# Fitting two helices to the loops of a phage minor tail protein

A surface made largely of loops poses a mixed chemical problem. Exposed backbone groups, greasy side chains and charges lie close together, and a binder must pay for any water it displaces from the polar ones. The target here is a phage minor tail protein from Dialister micraerophilus, possibly a single domain of it, and the binder is a 92-residue minibinder that meets it with two helices.

Target sequence: MANSIKKFPHDKIKALPSYPFEISPEDTSRVSKFEDGTTQGLKIKTRSRAVYSVNYNDITYEDFRIIYSFLKDEVNFGASSFLWINPITNETQEVRLLKIKKAINTSINYWSINFEVGEI

Starting binder: SEAIWERQVGNLDGQRKLRVNYIDKVKKDEKLSEEEKEKKIEEAIDGFYLQLGKLIDRLDDEAPKKVAKKMKKKLKKIEKRFVKQVEEILNQ

Predicted starting complex, target first:
């Protein structure tokens, strides 16, 4: 039982995401350099993965701490994947944290946290 | 301040636009069965009302009553626009 997949704490926070749904293909337009016969070239990716920009703007410190602690302590900054509800489709997806873009105090009582997740 | 809540309402309106675009894409996707389309569209509609409900709860819990009332009036207009756009997609 210790290995169950972690779930993003949607039910523990009051905040709703803002523009959490910027889908881009994972940047897979890589220009591969092929050397003369002596070096294997890079394999072309056979599938596209979505990258979502998830934004929680002007949320309470309590909600900010819940989100940040999850990203830091539960999924160890992306070492573990997690289940996440896509706010546009309302579908649960398995994702991995790619980076935290911003974690700042925006006013006396409110914080913002913005991060990117990649589809698994 | 009122500006924070105006931003929150604007964020929901931005999400409305994304959801309408998604619903339109699903409706037009010839790879999906009619049952799959209906399920995906229903789930997206449910997501809008979930997010709307969360924002209304935050307004009631955290905003001054006068600001909450003003923002809820704006949210009602956003909901009406959402319903109209979804109905237009489903009737094409």
């Amino acid at each position: 039982m210790a290995n169950s997949i972690k779930k993003f704490p949607h039910d523990k926070i009051k905040a709703l995401p803002s523009y959490p749904f910027e889908i881009s293909p994972e940047d897979t337009s890589r220009v591969s350099k092929f050397e003369d016969g002596t070096t294997q070239g890079l394999k072309i990716k056979t599938r596209s993965r979505a990258v979502y920009s998830v934004n929680y703007n002007d949320i309470t410190y309590e909600d900010f701490r819940i989100i940040y602690s999850f990203l830091k302590d539960e999924v160890n900054f992306g070492a573990s994947s997690f289940l996440w509800i896509n706010p546009i489709t309302n579908e649960t997806q398995e994702v991995r944290l790619l980076k935290i873009k911003k974690a700042i105090n925006t006013s006396i009582n409110y914080w913002s946290i913005n991060f990117e997740v990649g589809e698994i | 301040s009122e500006a924070i809540w105006e931003r929150q309402v604007g964020n929901l309106d931005g999400q409305r636009k994304l959801r309408v675009n998604y619903i339109d894409k699903v409706k037009k996707d010839e790879k999906l069965s009619e049952e799959e389309k209906e399920k995906k569209i229903e789930e997206a509609i449910d997501g809008f009302y979930l997010q709307l409900g969360k924002l209304i709860d935050r307004l009631d819990d955290e905003a001054p009553k006068k600001v909450a009332k003003k923002m809820k009036k704006k949210l009602k207009k956003i909901e009406k626009r959402f319903v109209k756009q979804v109905e237009e997609i489903l009737n094409q």

All the structures and binding effects that follow are computed, and however plausible, none has been measured. Each mutant is compared with the parent, meaning the best design so far, and every change is made in the binder.

## Around the target's Pro17 to Phe21 loop

The first mutant changes Asn11 to Ser in helix 1, where Asn rests on target Ser18 and hydrogen bonds to it. Predicted binding improves greatly over the starting design. Ser11 bonds to the backbone of target Tyr19, while binder Gln15 gains contact with Tyr19 and binder Lys54 bonds to the backbone of target Ala15. The shorter side chain probably lets the helix settle against the loop. This mutant becomes the parent.

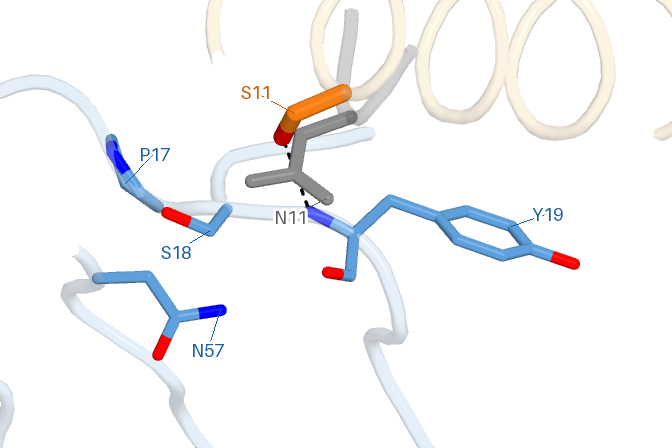
Asn11 to Ser near target Ser18 and Tyr19, with the old side chain gray, the new one orange and target residues blue. Each close-up shows one of several predicted models, with close polar atoms joined by dashes; the text goes by what most predictions agree on, which may be fewer bonds.

Next come Gln8 to His, Arg19 to Tyr and Lys54 to Trp. The old residues all bond to target backbone: Gln8 at Asn57, Arg19 at Pro87, and Lys54 at His10 and Ala15. Together, the changes sharply decrease predicted affinity. No reliable pose emerges. Rings may be poor substitutes for flexible donors, but no single change can be blamed.

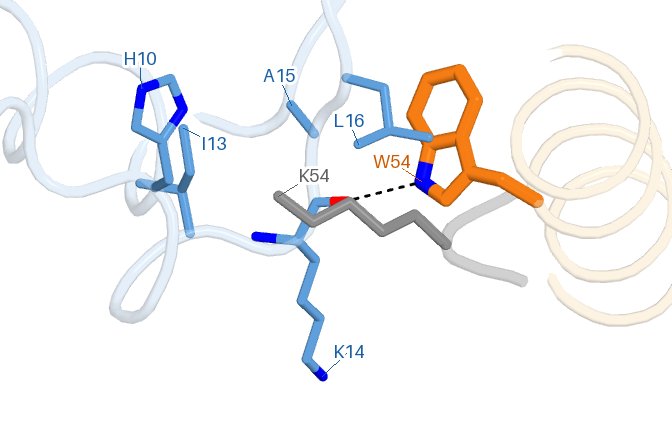
Lys54 to Trp beside target His10, Ala15 and Leu16.

Another mutant combines Ser11 to Tyr, Leu18 to Asn and Arg19 to Gln. Ser11 holds the target's Tyr19 backbone, Leu18 lies on target Tyr19 and Ile88, and Arg19 contacts target Pro87 and Ile88. The modelled complex seems much more loosely bound. Gln19 keeps Arg's contacts, but Asn18 touches only Ile88, and Tyr11 spreads over target Ser18, Tyr19 and Asn57 without the backbone bond. Binder Gln15 and Lys54 also lose bonds, suggesting a disturbed fit.

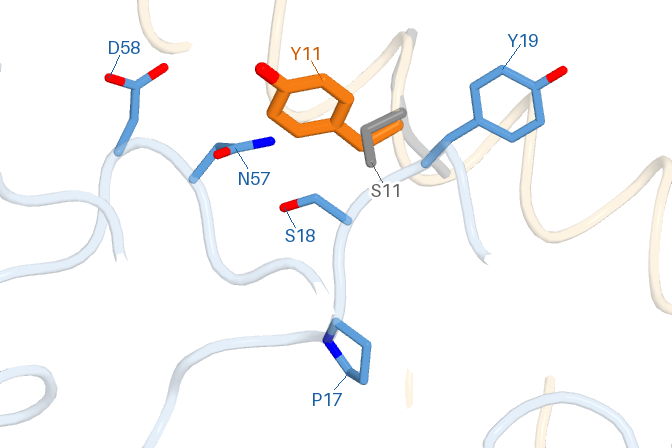
Ser11 to Tyr among target Ser18, Tyr19 and Asn57.

Now Gln15 to Thr, Leu18 to Gln and Asp46 to Ile are combined. Gln15 bonds to the backbone of target Pro17 and Ser18, both it and Leu18 lie against target Tyr19 and Ile88, and Asp46 grazes target Asn90. These changes make predicted binding stronger. Thr15 rests on Tyr19, Ile46 still only grazes Asn90, and binder Glu43 gains a bond to Asn90. Gln18 preserves Leu's packing while bonding to the backbone of target Phe21, a plausible benefit, though untested alone. All three changes enter the parent.

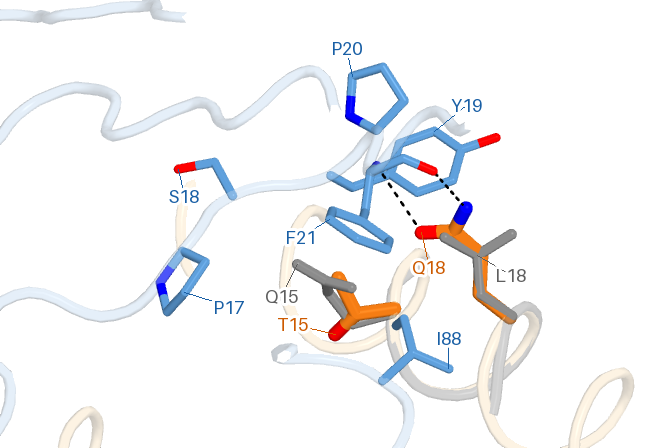
Gln15 to Thr and Leu18 to Gln near target Tyr19, Phe21 and Ile88.

## From target Leu16 across to Asp58

In helix 2, binder Leu55 sits against target Leu16. With Leu55 to Ile, computed binding deteriorates greatly, and the model finds no dependable pose. The two residues are equally large, so shape is the likely issue: Ile branches next to the backbone and may fit this spot poorly.

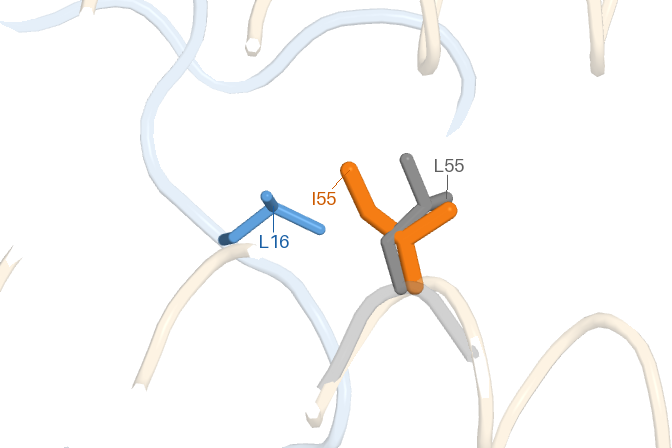
Leu55 to Ile beside target Leu16, placed on the parent's pose.

Gln51 to Phe replaces a residue that bonds to the backbone of target Pro87. The change leaves predicted affinity about the same. The ring lies against target Leu16, Pro17 and Pro87, and binder Lys54 gains contact with Leu16. However, Lys54 loses its bond to target Ala15, and binder Leu55 leaves Leu16. Gains and losses appear to cancel, and the parent keeps Gln.

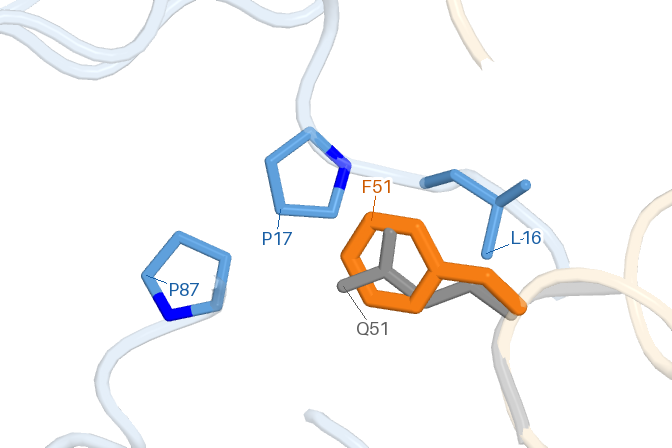
Gln51 to Phe against target Leu16, Pro17 and Pro87.

Ser11 to Arg puts a long, charged side chain where the hydroxyl meets the backbone of target Tyr19. The complex is predicted to be far more loosely bound, with no trustworthy pose. Arg can donate hydrogen bonds too, but there is probably too little room for it here.

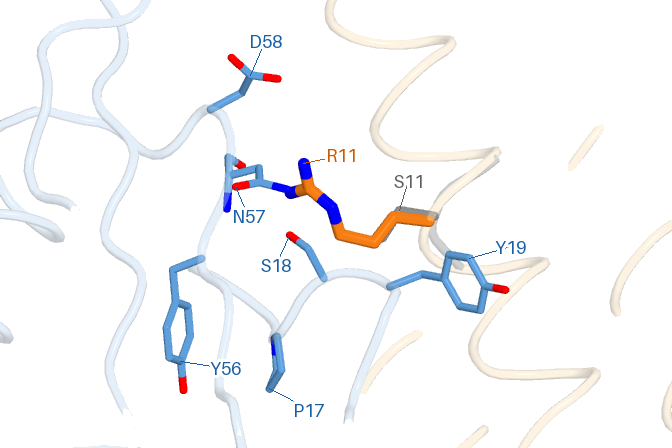
Ser11 to Arg near target Ser18, Tyr19 and Asn57, placed on the parent's pose.

Binder Arg7 forms a salt bridge with target Asp58. Arg7 to Lys makes predicted binding little different. Lys only brushes Asp58, and binder Ile4 loses its contact there as well, which suggests that this bridge contributes little. Arg stays.

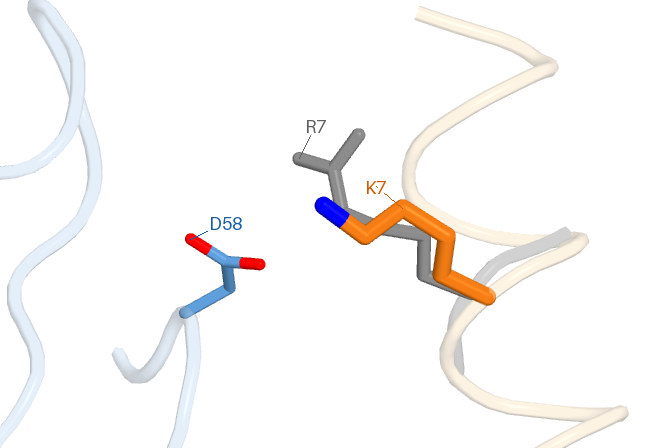
Arg7 to Lys beside target Asp58.

## The patch at target Ile88

Leu12 to Tyr, Tyr22 to Arg and Asp61 to Glu arrive together. Leu12 skims target Leu16, Tyr22 covers target Ile88 and Thr89, and Asp61 pairs with target Lys14. Modelled binding falls far below the parent's, and no credible pose results. Replacing a ring with a charge beside greasy Ile88 could be costly, as could the bulk at position 12, but their effects cannot be separated.

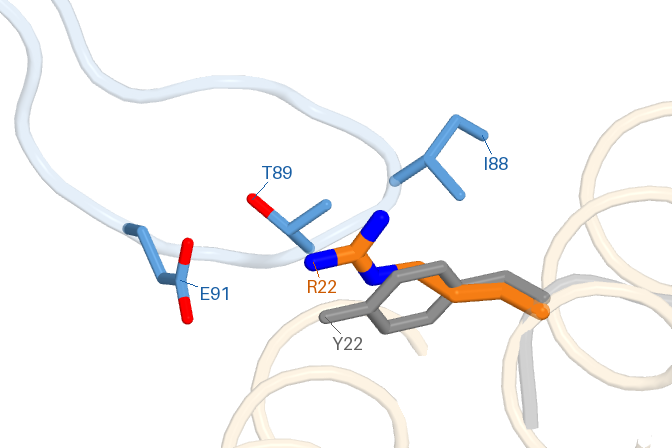
Tyr22 to Arg near target Ile88, Thr89 and Glu91, placed on the parent's pose.

Arg19 to Ile alters a residue that lies on target Ile88 and bonds to the backbone of target Pro87. The change increases predicted affinity. Ile19 keeps the Ile88 contact and gives up the bond. Elsewhere, binder Lys54 gains contact with target Leu16 and binder Thr15 eases away from target Tyr19. A compact hydrocarbon probably covers Ile88 at less cost than a flexible, strongly hydrated Arg. Ile19 is carried forward.

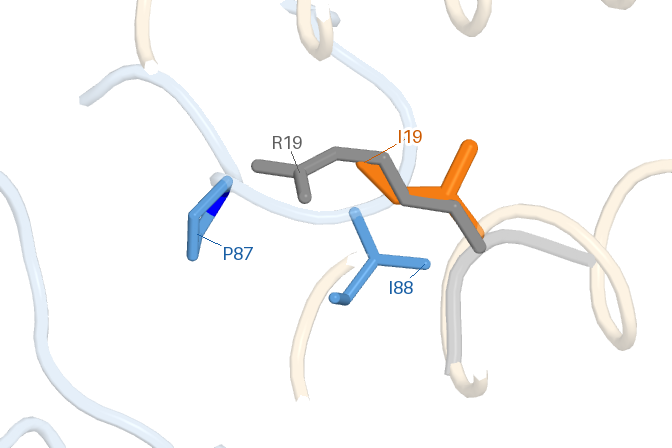
Arg19 to Ile beside target Pro87 and Ile88.

## Target Lys14 and the neighboring backbone

The next mutant carries Ser11 to Ala, Lys54 to Ala and Arg58 to Glu. All three old residues bond to target backbone: Ser11 at Tyr19, Lys54 at His10, Ile13 and Ala15, and Arg58 at Asp58. Arg58 also leans on target Lys14. The computed complex seems much more loosely bound and has no well-defined pose. None of the new side chains can donate those bonds, and Glu58 may also be repelled by target Asp58.

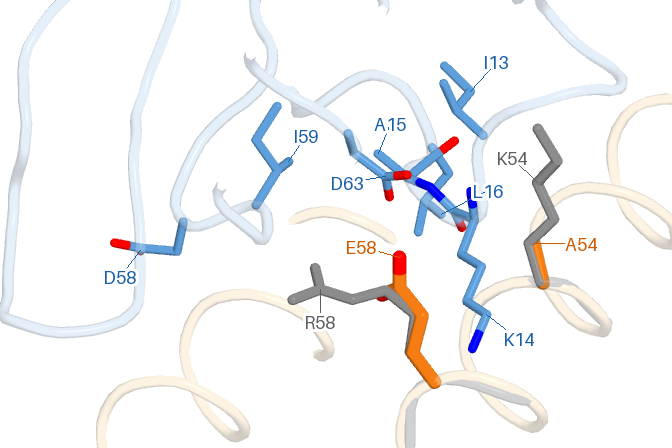
Arg58 to Glu and Lys54 to Ala near target Lys14, Ala15 and Asp58, placed on the parent's pose.

Arg58 to Trp alters that same link to target Lys14 and Asp58, this time alone. It makes essentially no difference to predicted binding. Trp lies on target Lys14 and Ala15, and binder Gln8 takes over bonding to the Asp58 backbone. Among other shifts, binder Glu62 loses its bond to target Tyr110. New packing seems to offset the losses, so a positive charge looks dispensable here. The parent retains Arg.

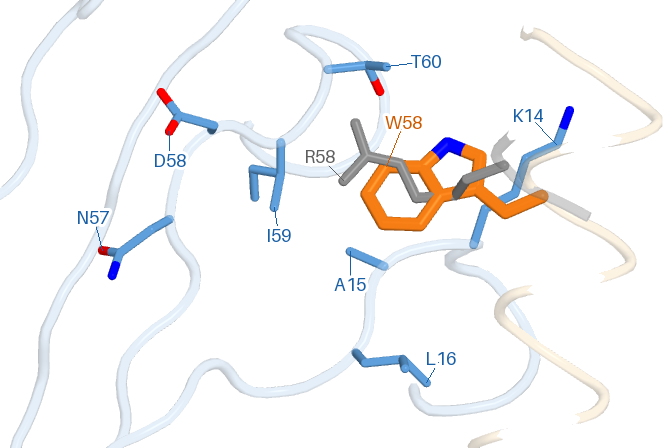
Arg58 to Trp near target Lys14, Ala15 and Asp58.

Ser11 to Asn restores the starting residue in place of the hydroxyl bonded to target Tyr19. Predicted binding deteriorates versus the parent. Asn merely rests on target Ser18, and binder Lys54 loses its bond to target Ala15. This mirrors the first mutant and suggests that the fit at position 11 is felt in the other helix.

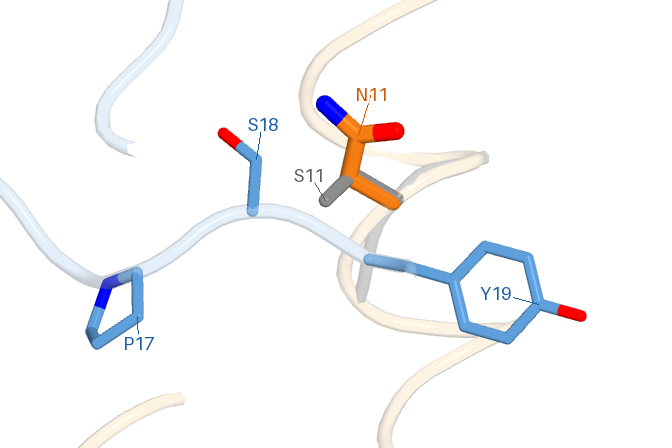
Ser11 to Asn beside target Pro17, Ser18 and Tyr19.

Thr15 to Ser, Glu43 to Asp and Arg58 to Lys each keep the same class of side chain. Thr15 lightly touches target Pro17, Tyr19 and Ile88, Glu43 bonds to target Asn90, and Arg58 spans target Lys14 and Asp58. The changes greatly decrease expected affinity, leaving no reliable pose. Shorter side chains may fall short of their partners, though the culprit is unknown.

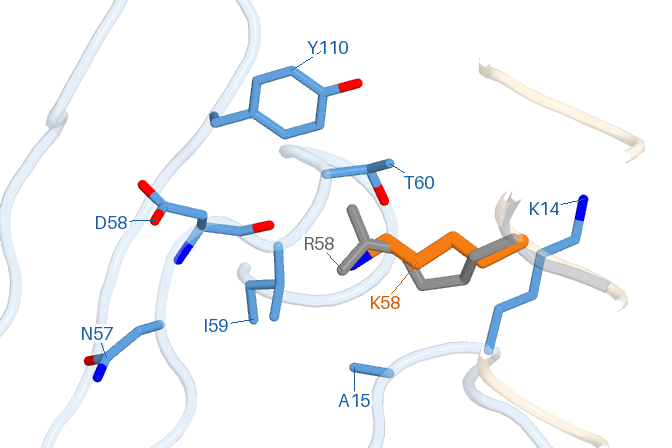
Arg58 to Lys near target Lys14 and Asp58, placed on the parent's pose.

## Along the rim

Tyr22 to Phe is joined by Leu50 to Ile and Glu62 to Lys. Tyr22 lies over target Ile88 and Thr89, Leu50 brushes target Asn90, and Glu62 bonds to target Tyr110. The predicted complex seems far more loosely bound, and its pose is uncertain. Lys cannot accept a hydrogen bond as Glu does, but the missing hydroxyl at 22 or the new branching at 50 could also matter.

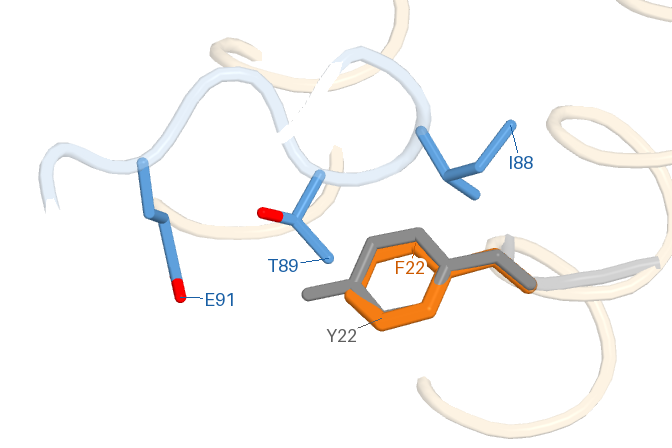
Tyr22 to Phe near target Ile88 and Thr89, placed on the parent's pose.

Leu12 to Val shortens a side chain that scarcely reaches target Leu16. It makes computed binding about the same. Val has similarly faint contact, so there is probably little to lose. Leu remains.

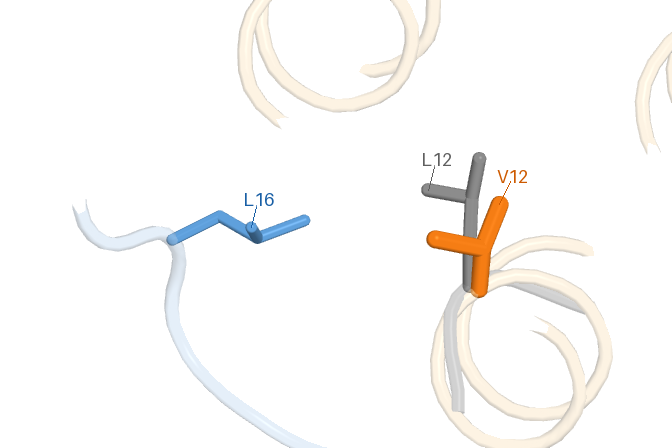
Leu12 to Val beside target Leu16.

Ser11 to Gly, Gly14 to Glu and Asp61 to Glu form another mutant. Ser11 bonds to the backbone of target Tyr19, Gly14 grazes that residue, and Asp61 pairs with target Lys14. Predicted binding declines relative to the parent. Glu61 preserves the salt bridge and Glu14 lies on Tyr19, but Gly11 hardly touches it and binder Gln18 no longer packs there. Losing the Ser hydroxyl is a likely contributor, though it is not isolated.

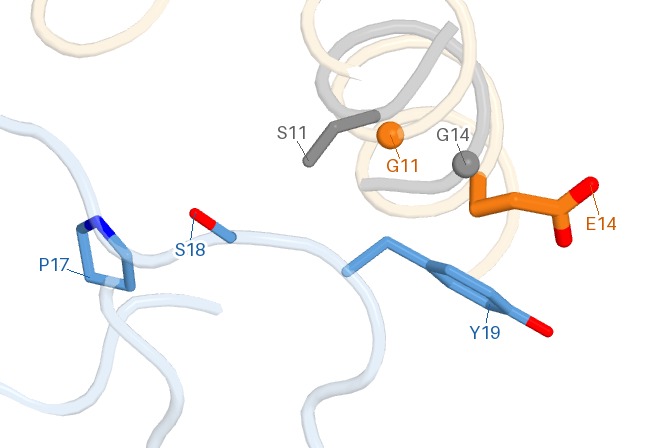
Ser11 to Gly and Gly14 to Glu near target Ser18 and Tyr19.

## The interface as a whole

The best design carries Asn11 to Ser, Gln15 to Thr, Leu18 to Gln, Arg19 to Ile and Asp46 to Ile. It is predicted to bind far better than the starting design, with a confidently modelled interface.

Final binder: SEAIWERQVGSLDGTRKQIVNYIDKVKKDEKLSEEEKEKKIEEAIIGFYLQLGKLIDRLDDEAPKKVAKKMKKKLKKIEKRFVKQVEEILNQ

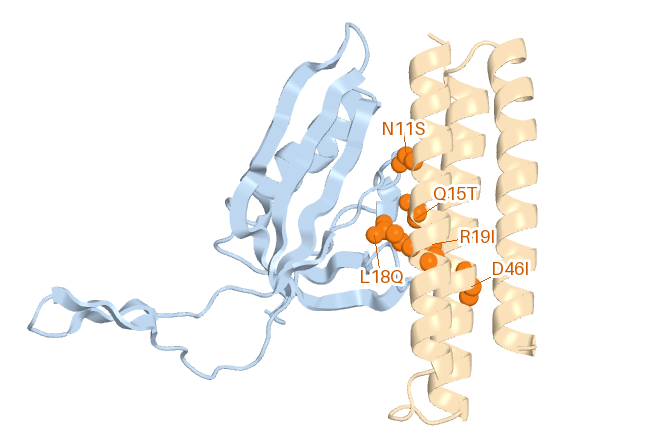
The final complex, with the target pale blue, the binder pale orange and side chains that differ from the start as orange spheres.

The predictions favor a binder that pairs with this target's exposed backbone and covers its hydrophobic side chains. The clearest preferences are a small hydroxyl at binder position 11, reaching the target's Tyr19 backbone, a compact hydrophobe at 19 against target Ile88, and Leu at 55 against target Leu16.

With evidence only from combined changes, they also favor Gln18 at the target's Phe21 backbone, Tyr22 over target Ile88 and Thr89, and Lys54 as a donor to the target's His10 to Ala15 stretch. The same caution applies to Glu43 at target Asn90 and Glu62 at target Tyr110. Binder positions 7, 12, 51 and 58 each tolerate a substitute without predicted gain.

The predictions argue against larger side chains at 11, against Ile at 55, and against removing several backbone hydrogen bond donors at once.